# Redesigning a nanobody against a DUF4878 domain-containing protein

Target, a DUF4878 domain-containing protein: MTSCGGGGNTPKAVAEKAVKCLQDKDYDKFADLVYMKVKEGEDPEAGKKMLSGMMQGKADKMYEKKGGIKSYEALSEQIDESGESAVVKMKIMYGDGSDKEDDIKLKKDEQGNWKIDMGK

Starting nanobody, numbered sequentially along its chain: QVQLQESGGGLVQAGGSLRLSCAASERKLSLIMAGWYRQAPGKEREFVATIDWFGDTDYADSVKGRFTISRDNAKNTVYLQMNSLKPEDTAVYYCAAFFDYDSTMEFYWGQGTQVTVSS

Co-folded model of the target and the binder:
Amino acid sequence: MTSCGGGGNTPKAVAEKAVKCLQDKDYDKFADLVYMKVKEGEDPEAGKKMLSGMMQGKADKMYEKKGGIKSYEALSEQIDESGESAVVKMKIMYGDGSDKEDDIKLKKDEQGNWKIDMGK
Amino acid sequence: QVQLQESGGGLVQAGGSLRLSCAASERKLSLIMAGWYRQAPGKEREFVATIDWFGDTDYADSVKGRFTISRDNAKNTVYLQMNSLKPEDTAVYYCAAFFDYDSTMEFYWGQGTQVTVSS
Repeated sequence: MTSCGGGGNTPKAVAEKAVKCLQDKDYDKFADLVYMKVKEGEDPEAGKKMLSGMMQGKADKMYEKKGGIKSYEALSEQIDESGESAVVKMKIMYGDGSDKEDDIKLKKDEQGNWKIDMGK
Repeated sequence: QVQLQESGGGLVQAGGSLRLSCAASERKLSLIMAGWYRQAPGKEREFVATIDWFGDTDYADSVKGRFTISRDNAKNTVYLQMNSLKPEDTAVYYCAAFFDYDSTMEFYWGQGTQVTVSS
């Protein structure tokens, strides 16, 4: 699947797409948006499947008890001076009327595509 | 060379306990999240337990109340305490983990360790 138009490869656009995947419970597509390095010789799809399964267990439990993700809004986008890392502040509104602000970290992969950075 | 090293498997009588361990060989790794999976002969690999970086856990219904996953971040080690073991728990148990290495998330499977529960 090719990315959407020019706005599809920005930290904001990728963060929004990631939250959209969680909203839609498409954890496989969510895992595609995450920066991941797999040891040479290992099946690259195994890590994606593991992450998708872990996210399914965690996200279903968390979001289901709040009535799911109702909507979301990027409040800010900060790209560092190197142009290689970013943080998007995301407001997420849940079906039960509660909300939360999360900072989503991103980094560019070797091909210049923004990916979710789950590292510390 | 980074490798996950599993230990603690073996033969045990029903009702007994085992503690599985899974550790990374490299000290510069930081554990992000991990899980245990198991595979009995002729069956698909199935979820057993997970633990995230906040320490929140999740368990398969078949092991809830009997198994406890835990982690020791200083040792980059994940444990599975298995109590009240039943013959149906017989399987190869696999550790899987995501580690942060130099600001990069890396994924590893362990080689598996056999657990056999005799009646």

All structures and outcomes here are computed predictions, plausible but untested by experiment.

## Round 1

The nanobody's Asp52 to Trp in CDR2 and Phe107 to Asn in CDR3 together rank worse than the starting design, which remains the baseline. Asp52 forms a salt bridge with target Lys58, while Phe107 rests against target Ala46, Gly47 and Met50. The variant cannot be placed reliably, but losing either the charge or the ring could be costly.

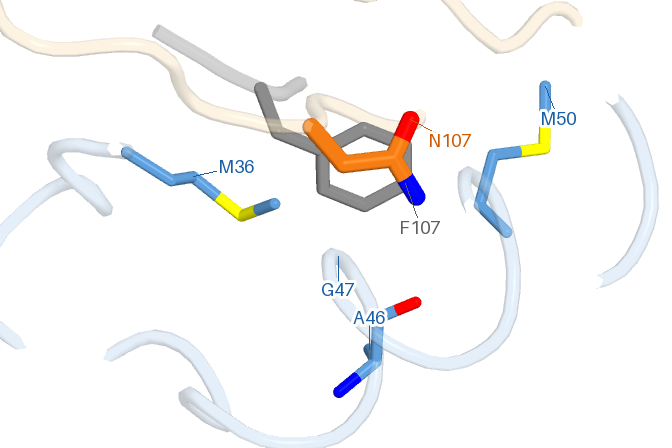
Phe107 to Asn, overlaid on the earlier pose near target Met36, Ala46, Gly47 and Met50, with the old side chain gray, the new orange and the target blue. Each close-up shows one of several predicted models, with close polar atoms joined by dashes; the text counts only contacts that most of the models share.

## Round 2

With Met33 to Val in CDR1, predicted affinity decreases. Methionine reaches target Leu51 and Met54. The shorter, branched valine may fall short in this setting, though its placement is uncertain.

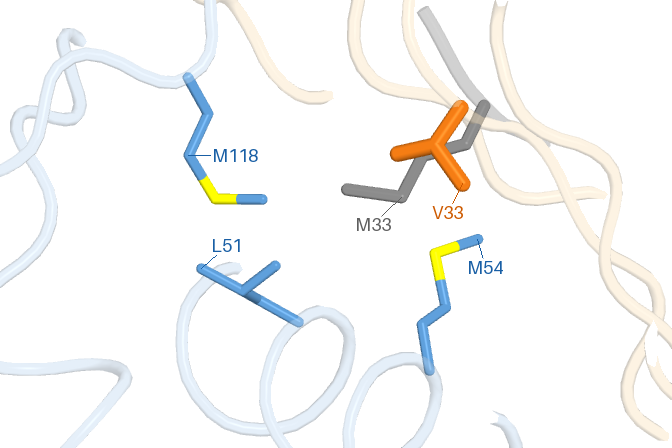
Met33 to Val beside target Leu51, Met54 and Met118.

## Round 3

Gly35 to Leu in CDR1, Asp58 to Lys in CDR2 and Thr104 to Ser in CDR3 weaken the modelled interaction. Gly35 and Asp58 only graze the target, whereas Thr104 lies against target Tyr35 and Lys37. Serine lacks threonine's methyl group, but without a dependable structure the cause stays open.

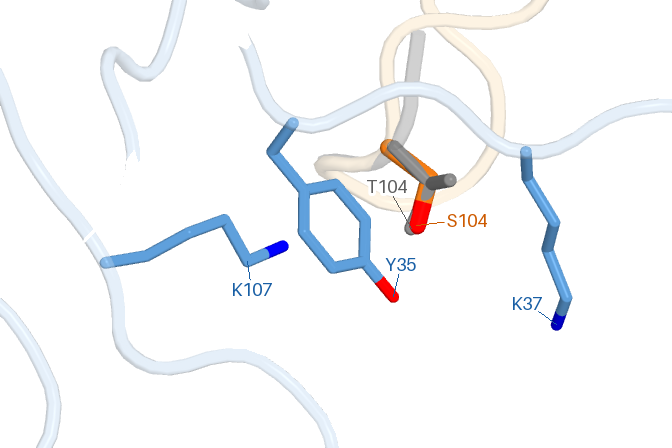
Thr104 to Ser, overlaid on the earlier pose near target Tyr35, Lys37 and Lys107.

## Round 4

Pairing Trp53 to Phe in CDR2 with Met105 to Leu in CDR3 ranks worse. Both original side chains touch target Met118, and Met105 also meets target Met36. The replacements stay hydrophobic, so size or shape may matter, although their contacts are unresolved.

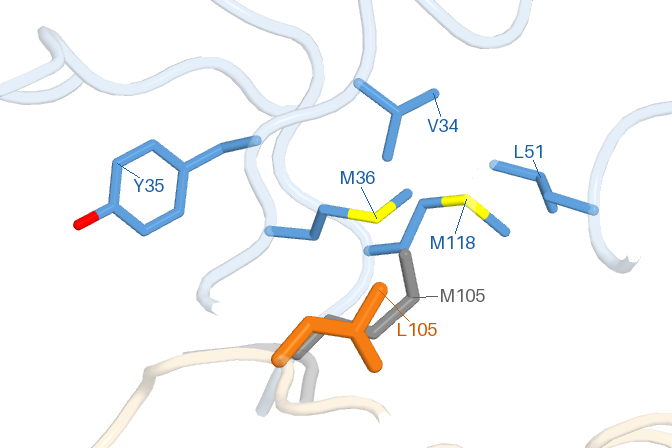
Met105 to Leu among target Val34, Met36, Leu51 and Met118.

## Round 5

Phe98 to Ile, Asp100 to Asn and Ser103 to Arg, all in CDR3, increase predicted affinity and become the baseline. Ile98 keeps the ring's contacts with target Met36, Gly47 and Met50, but not Leu51. Asn100 preserves a hydrogen bond to the backbone of target Lys120. Arg103 now leans on that lysine, giving up a backbone hydrogen bond to target Lys107.

Nearby, the nanobody's Phe107 gains contact with target Met36 and Val38. The loop may be settling more snugly, though no single change can take the credit.

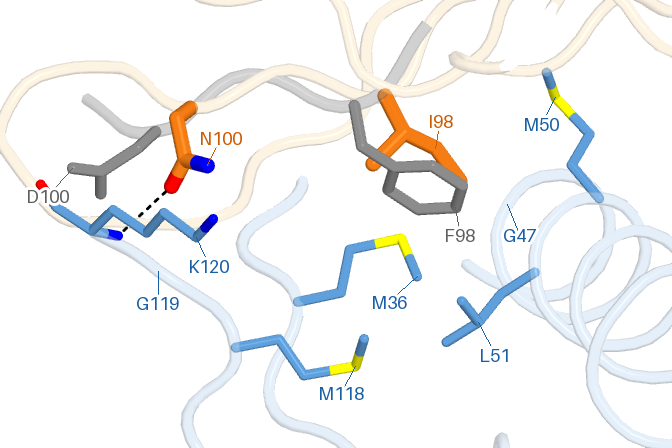
Phe98 to Ile and Asp100 to Asn near target Met36, Met50, Gly119 and Lys120.

## Round 6

After Ile98 to Leu, Asn100 to Leu and Glu106 to Asp in CDR3, the modelled interaction gets much weaker. No trustworthy pose emerges. Possible costs include altered branching against target Met50, no polar side chain for the backbone of target Lys120, and a shorter reach toward target Lys37.

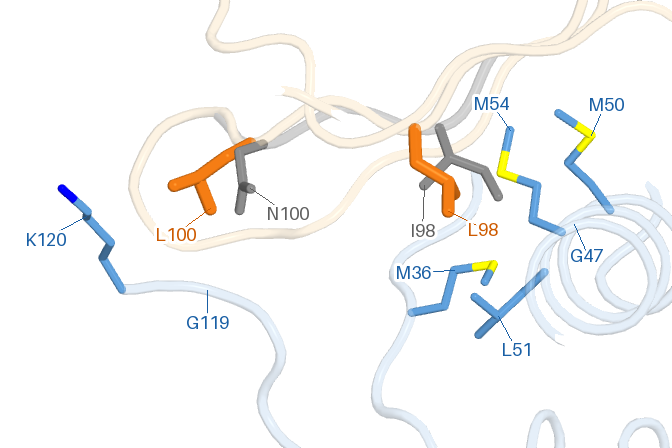
Ile98 to Leu and Asn100 to Leu near target Met36, Met50 and Lys120.

## Round 7

Asp52 to Ser, Asn100 to Asp and Thr104 to Ala decrease predicted affinity. Asp100 keeps asparagine's contacts, which points toward the other changes. The nanobody's salt bridges from positions 52 and 56 to target Lys58 disappear, while the small Ala104 loses target Tyr35 and only brushes Lys37.

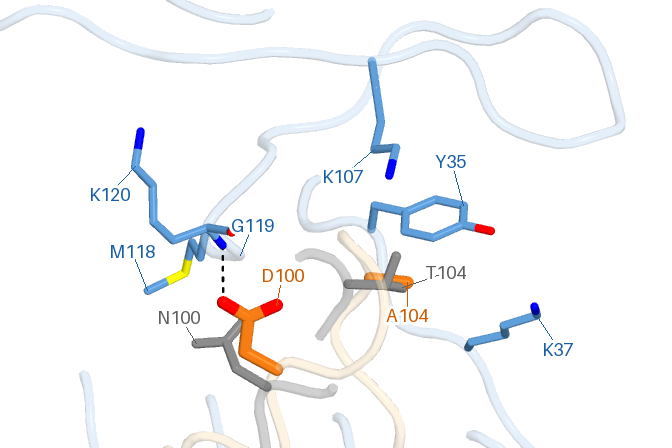
Thr104 to Ala and Asn100 to Asp near target Tyr35, Lys37 and Lys120.

## Round 8

The design carrying Thr104 to Leu and Phe107 to Tyr ranks far worse. In the baseline, Phe107 nestles among target Met36, Val38, Ala46, Gly47 and Met50. An added hydroxyl may suit this nonpolar pocket poorly, but the new pose is uncertain and Leu104 could also contribute.

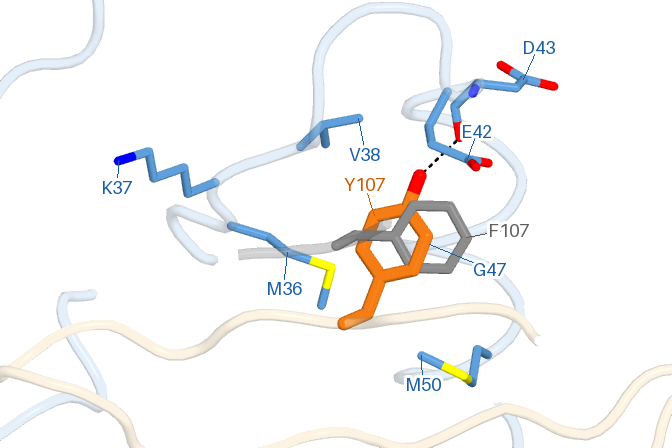
Phe107 to Tyr near target Met36, Val38, Glu42 and Met50.

## Round 9

Phe54 to Trp in CDR2 and Phe107 to His sharply decrease predicted affinity. Trp54 lies against target Lys58, as phenylalanine does. His107 retains the backbone hydrogen bond with target Lys37 but loses target Val38 and Met50, suggesting that a smaller, more polar ring fills the pocket less well.

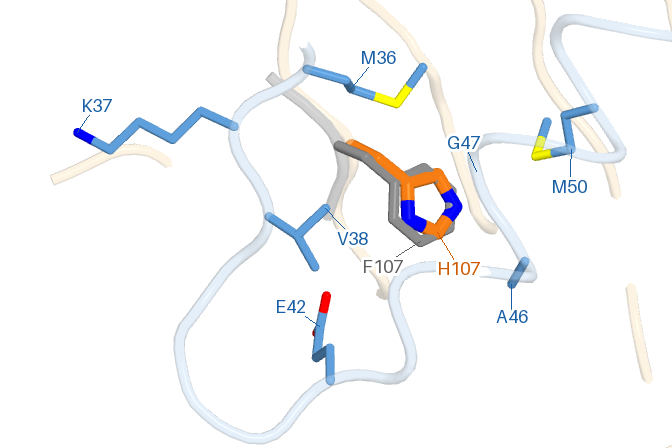
Phe107 to His among target Met36, Val38, Ala46 and Met50.

## Round 10

With Phe54 to Asp alone, the modelled interaction gets stronger, and the change joins the baseline. A salt bridge replaces the ring's contact with target Lys58, and the nanobody's Trp53 now rests against that lysine too. Matching the lysine's positive charge appears more useful here than offering it a hydrophobic surface.

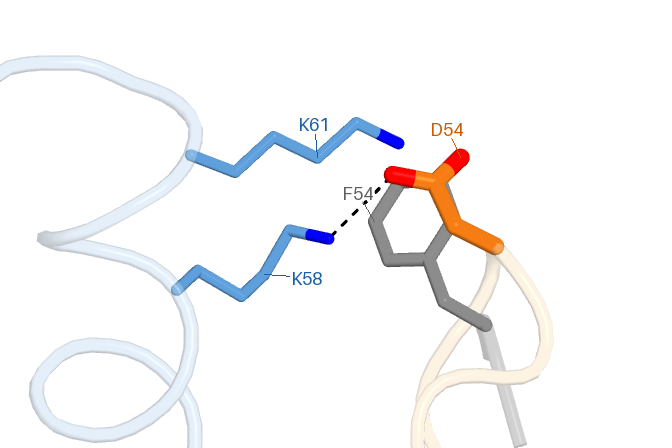
Phe54 to Asp beside target Lys58 and Lys61.

## Round 11

Thr104 to Tyr with Met105 to Val ranks far worse. Tyr104 still touches target Tyr35 but lacks the baseline threonine's hydrogen bond to target Lys107. Val105 keeps its backbone pairing with target Lys37 yet loses target Val34 and Met118, perhaps for lack of reach. The nanobody's Asn100 and Arg103 also let go of target Lys120.

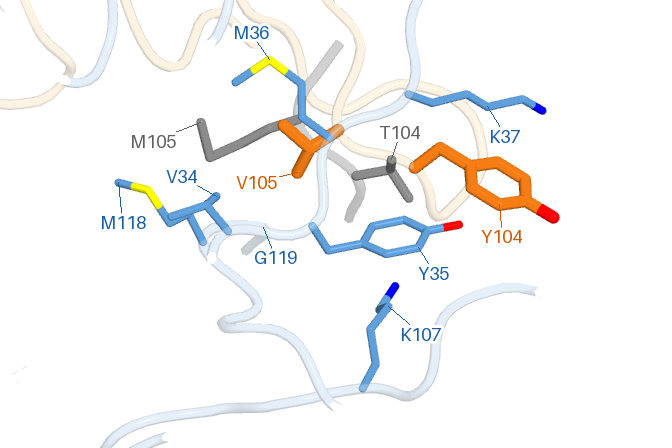
Met105 to Val and Thr104 to Tyr near target Val34, Tyr35, Lys107 and Met118.

## Round 12

Met33 to Phe and Met105 to Phe make the modelled interaction much weaker. Phe33 retains contact with target Met50 and Met54. Phe105 keeps target Met118 and exchanges Val34 for Met36 and Gly119. These contacts do not explain the drop, though rigid rings may fit less comfortably than flexible methionines.

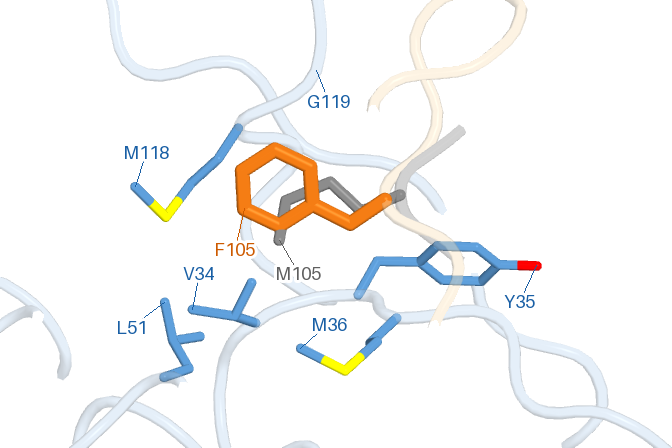
Met105 to Phe among target Val34, Met36, Met118 and Gly119.

## Round 13

Following Ala34 to Gly in CDR1 and Met105 to Gln, predicted affinity decreases steeply. Nanobody position 34 hardly meets the target either way. Gln105 adds hydrogen bonds to the backbone of target Tyr35, Met118 and Gly119, but loses Val34, while Asn100 detaches from target Gly119 and Lys120. Burying a polar amide means stripping away its water, a cost the new bonds may not repay.

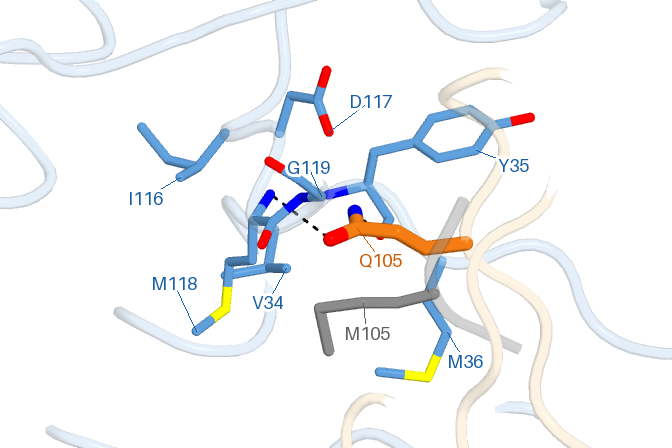
Met105 to Gln near target Tyr35, Asp117, Met118 and Gly119.

## Round 14

Asp58 to Lys and Glu106 to His rank better, giving a new baseline. Where aspartate has no lasting contact, the nanobody's Lys58 donates a hydrogen bond to the backbone of target Gly53, plausibly thanks to its length. His106 stays against target Lys37, and the nanobody's Tyr37 and Tyr108 pick up target Met50 and Lys39, respectively. Asp58 to Lys also appears in round 3, so a losing combination need not rule out its members.

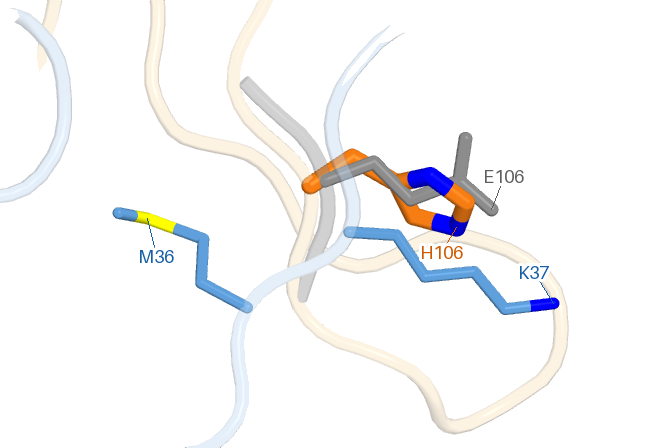
Glu106 to His beside target Met36 and Lys37.

## Round 15

Gly35 to Tyr, Trp53 to Thr and Thr104 to Asp leave predicted affinity about the same, so the baseline stands. The new tyrosine hydrogen-bonds to the backbone of target Met50. Asp104 forms salt bridges with target Lys37 and Lys107 but approaches the like-charged Asp117. Thr53 gives up most of tryptophan's packing, and the nanobody's Asp52 switches from target Lys58 to Lys61. Gains and losses seem to cancel.

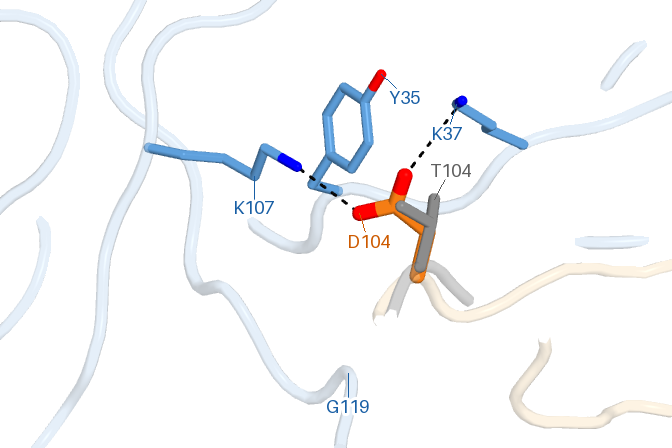
Thr104 to Asp near target Tyr35, Lys37 and Lys107.

## Round 16

Ile32 to Trp in CDR1 weakens the modelled interaction. Isoleucine touches target Met54, and tryptophan additionally reaches Leu51 and Met118. However, the nanobody's Ile98, Lys58 and Tyr108 lose their respective contacts with target Leu51, Gly53 and Lys39. The bulky ring may gain ground at the expense of the wider interface.

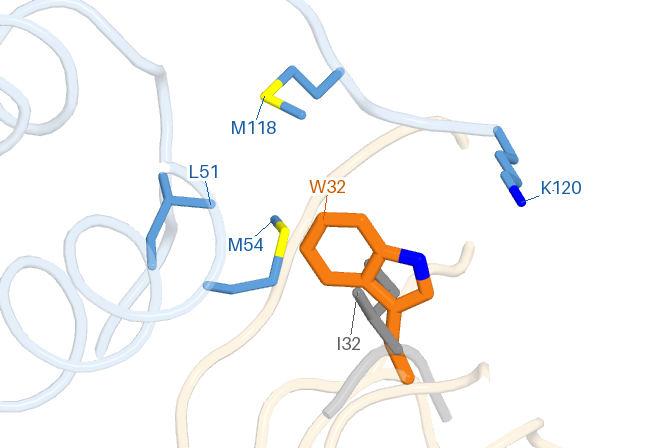
Ile32 to Trp among target Leu51, Met54 and Met118.

## Round 17

With Met33 to Val and Trp53 to Asp, predicted affinity increases, and both are kept. Val33 maintains contact with target Met50 and Met54. Asp53 trades packing for a salt bridge to target Lys58, while the nanobody's Asp56 loses its own bridge to that lysine. Since valine alone ranks worse in round 2, either the aspartate outweighs its cost or the altered surroundings now accommodate it.

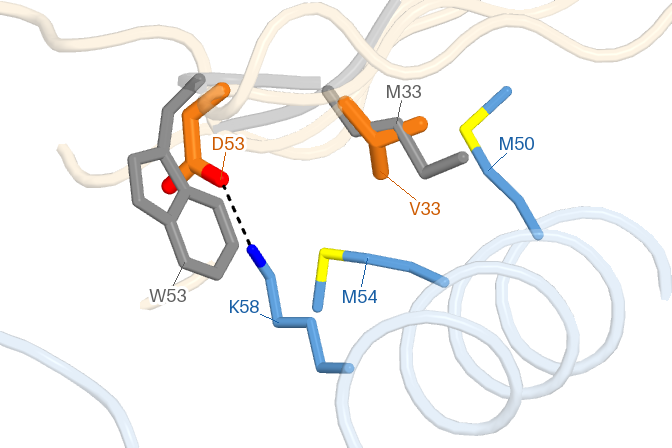
Met33 to Val and Trp53 to Asp near target Met50, Met54 and Lys58.

## What the target wants

The round 17 design is the best overall and ranks far better than the start. It carries Met33 to Val, Trp53 to Asp, Phe54 to Asp, Asp58 to Lys, Phe98 to Ile, Asp100 to Asn, Ser103 to Arg and Glu106 to His.

Final nanobody: QVQLQESGGGLVQAGGSLRLSCAASERKLSLIVAGWYRQAPGKEREFVATIDDDGDTKYADSVKGRFTISRDNAKNTVYLQMNSLKPEDTAVYYCAAIFNYDRTMHFYWGQGTQVTVSS

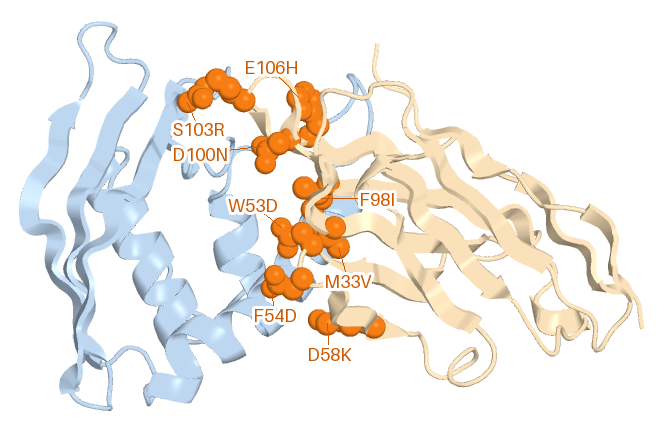
The final complex, with the target pale blue, the nanobody pale orange and changed side chains as orange spheres.

The predictions favor a hydrophobic center, with nanobody Ile98, Met105 and Phe107 covering the patch around target Met36, Met50 and Met118, supported by Ile32 and Val33 against target Met54. The backbones of Met105 and Phe107 pair with target Lys37. Alongside, they favor aspartates at nanobody positions 52, 53, 54 and 56 facing target Lys58 and Lys61, and polar side chains at 58 and 100 that can hydrogen-bond to the target's backbone.

They disfavor tryptophan at nanobody position 32. On the less direct evidence of combined changes, they also discourage removing the charge at 52, replacing the flexible methionine at 105 or adding polarity at 107. Extra contacts alone do not ensure higher predicted affinity, especially when existing ones are lost.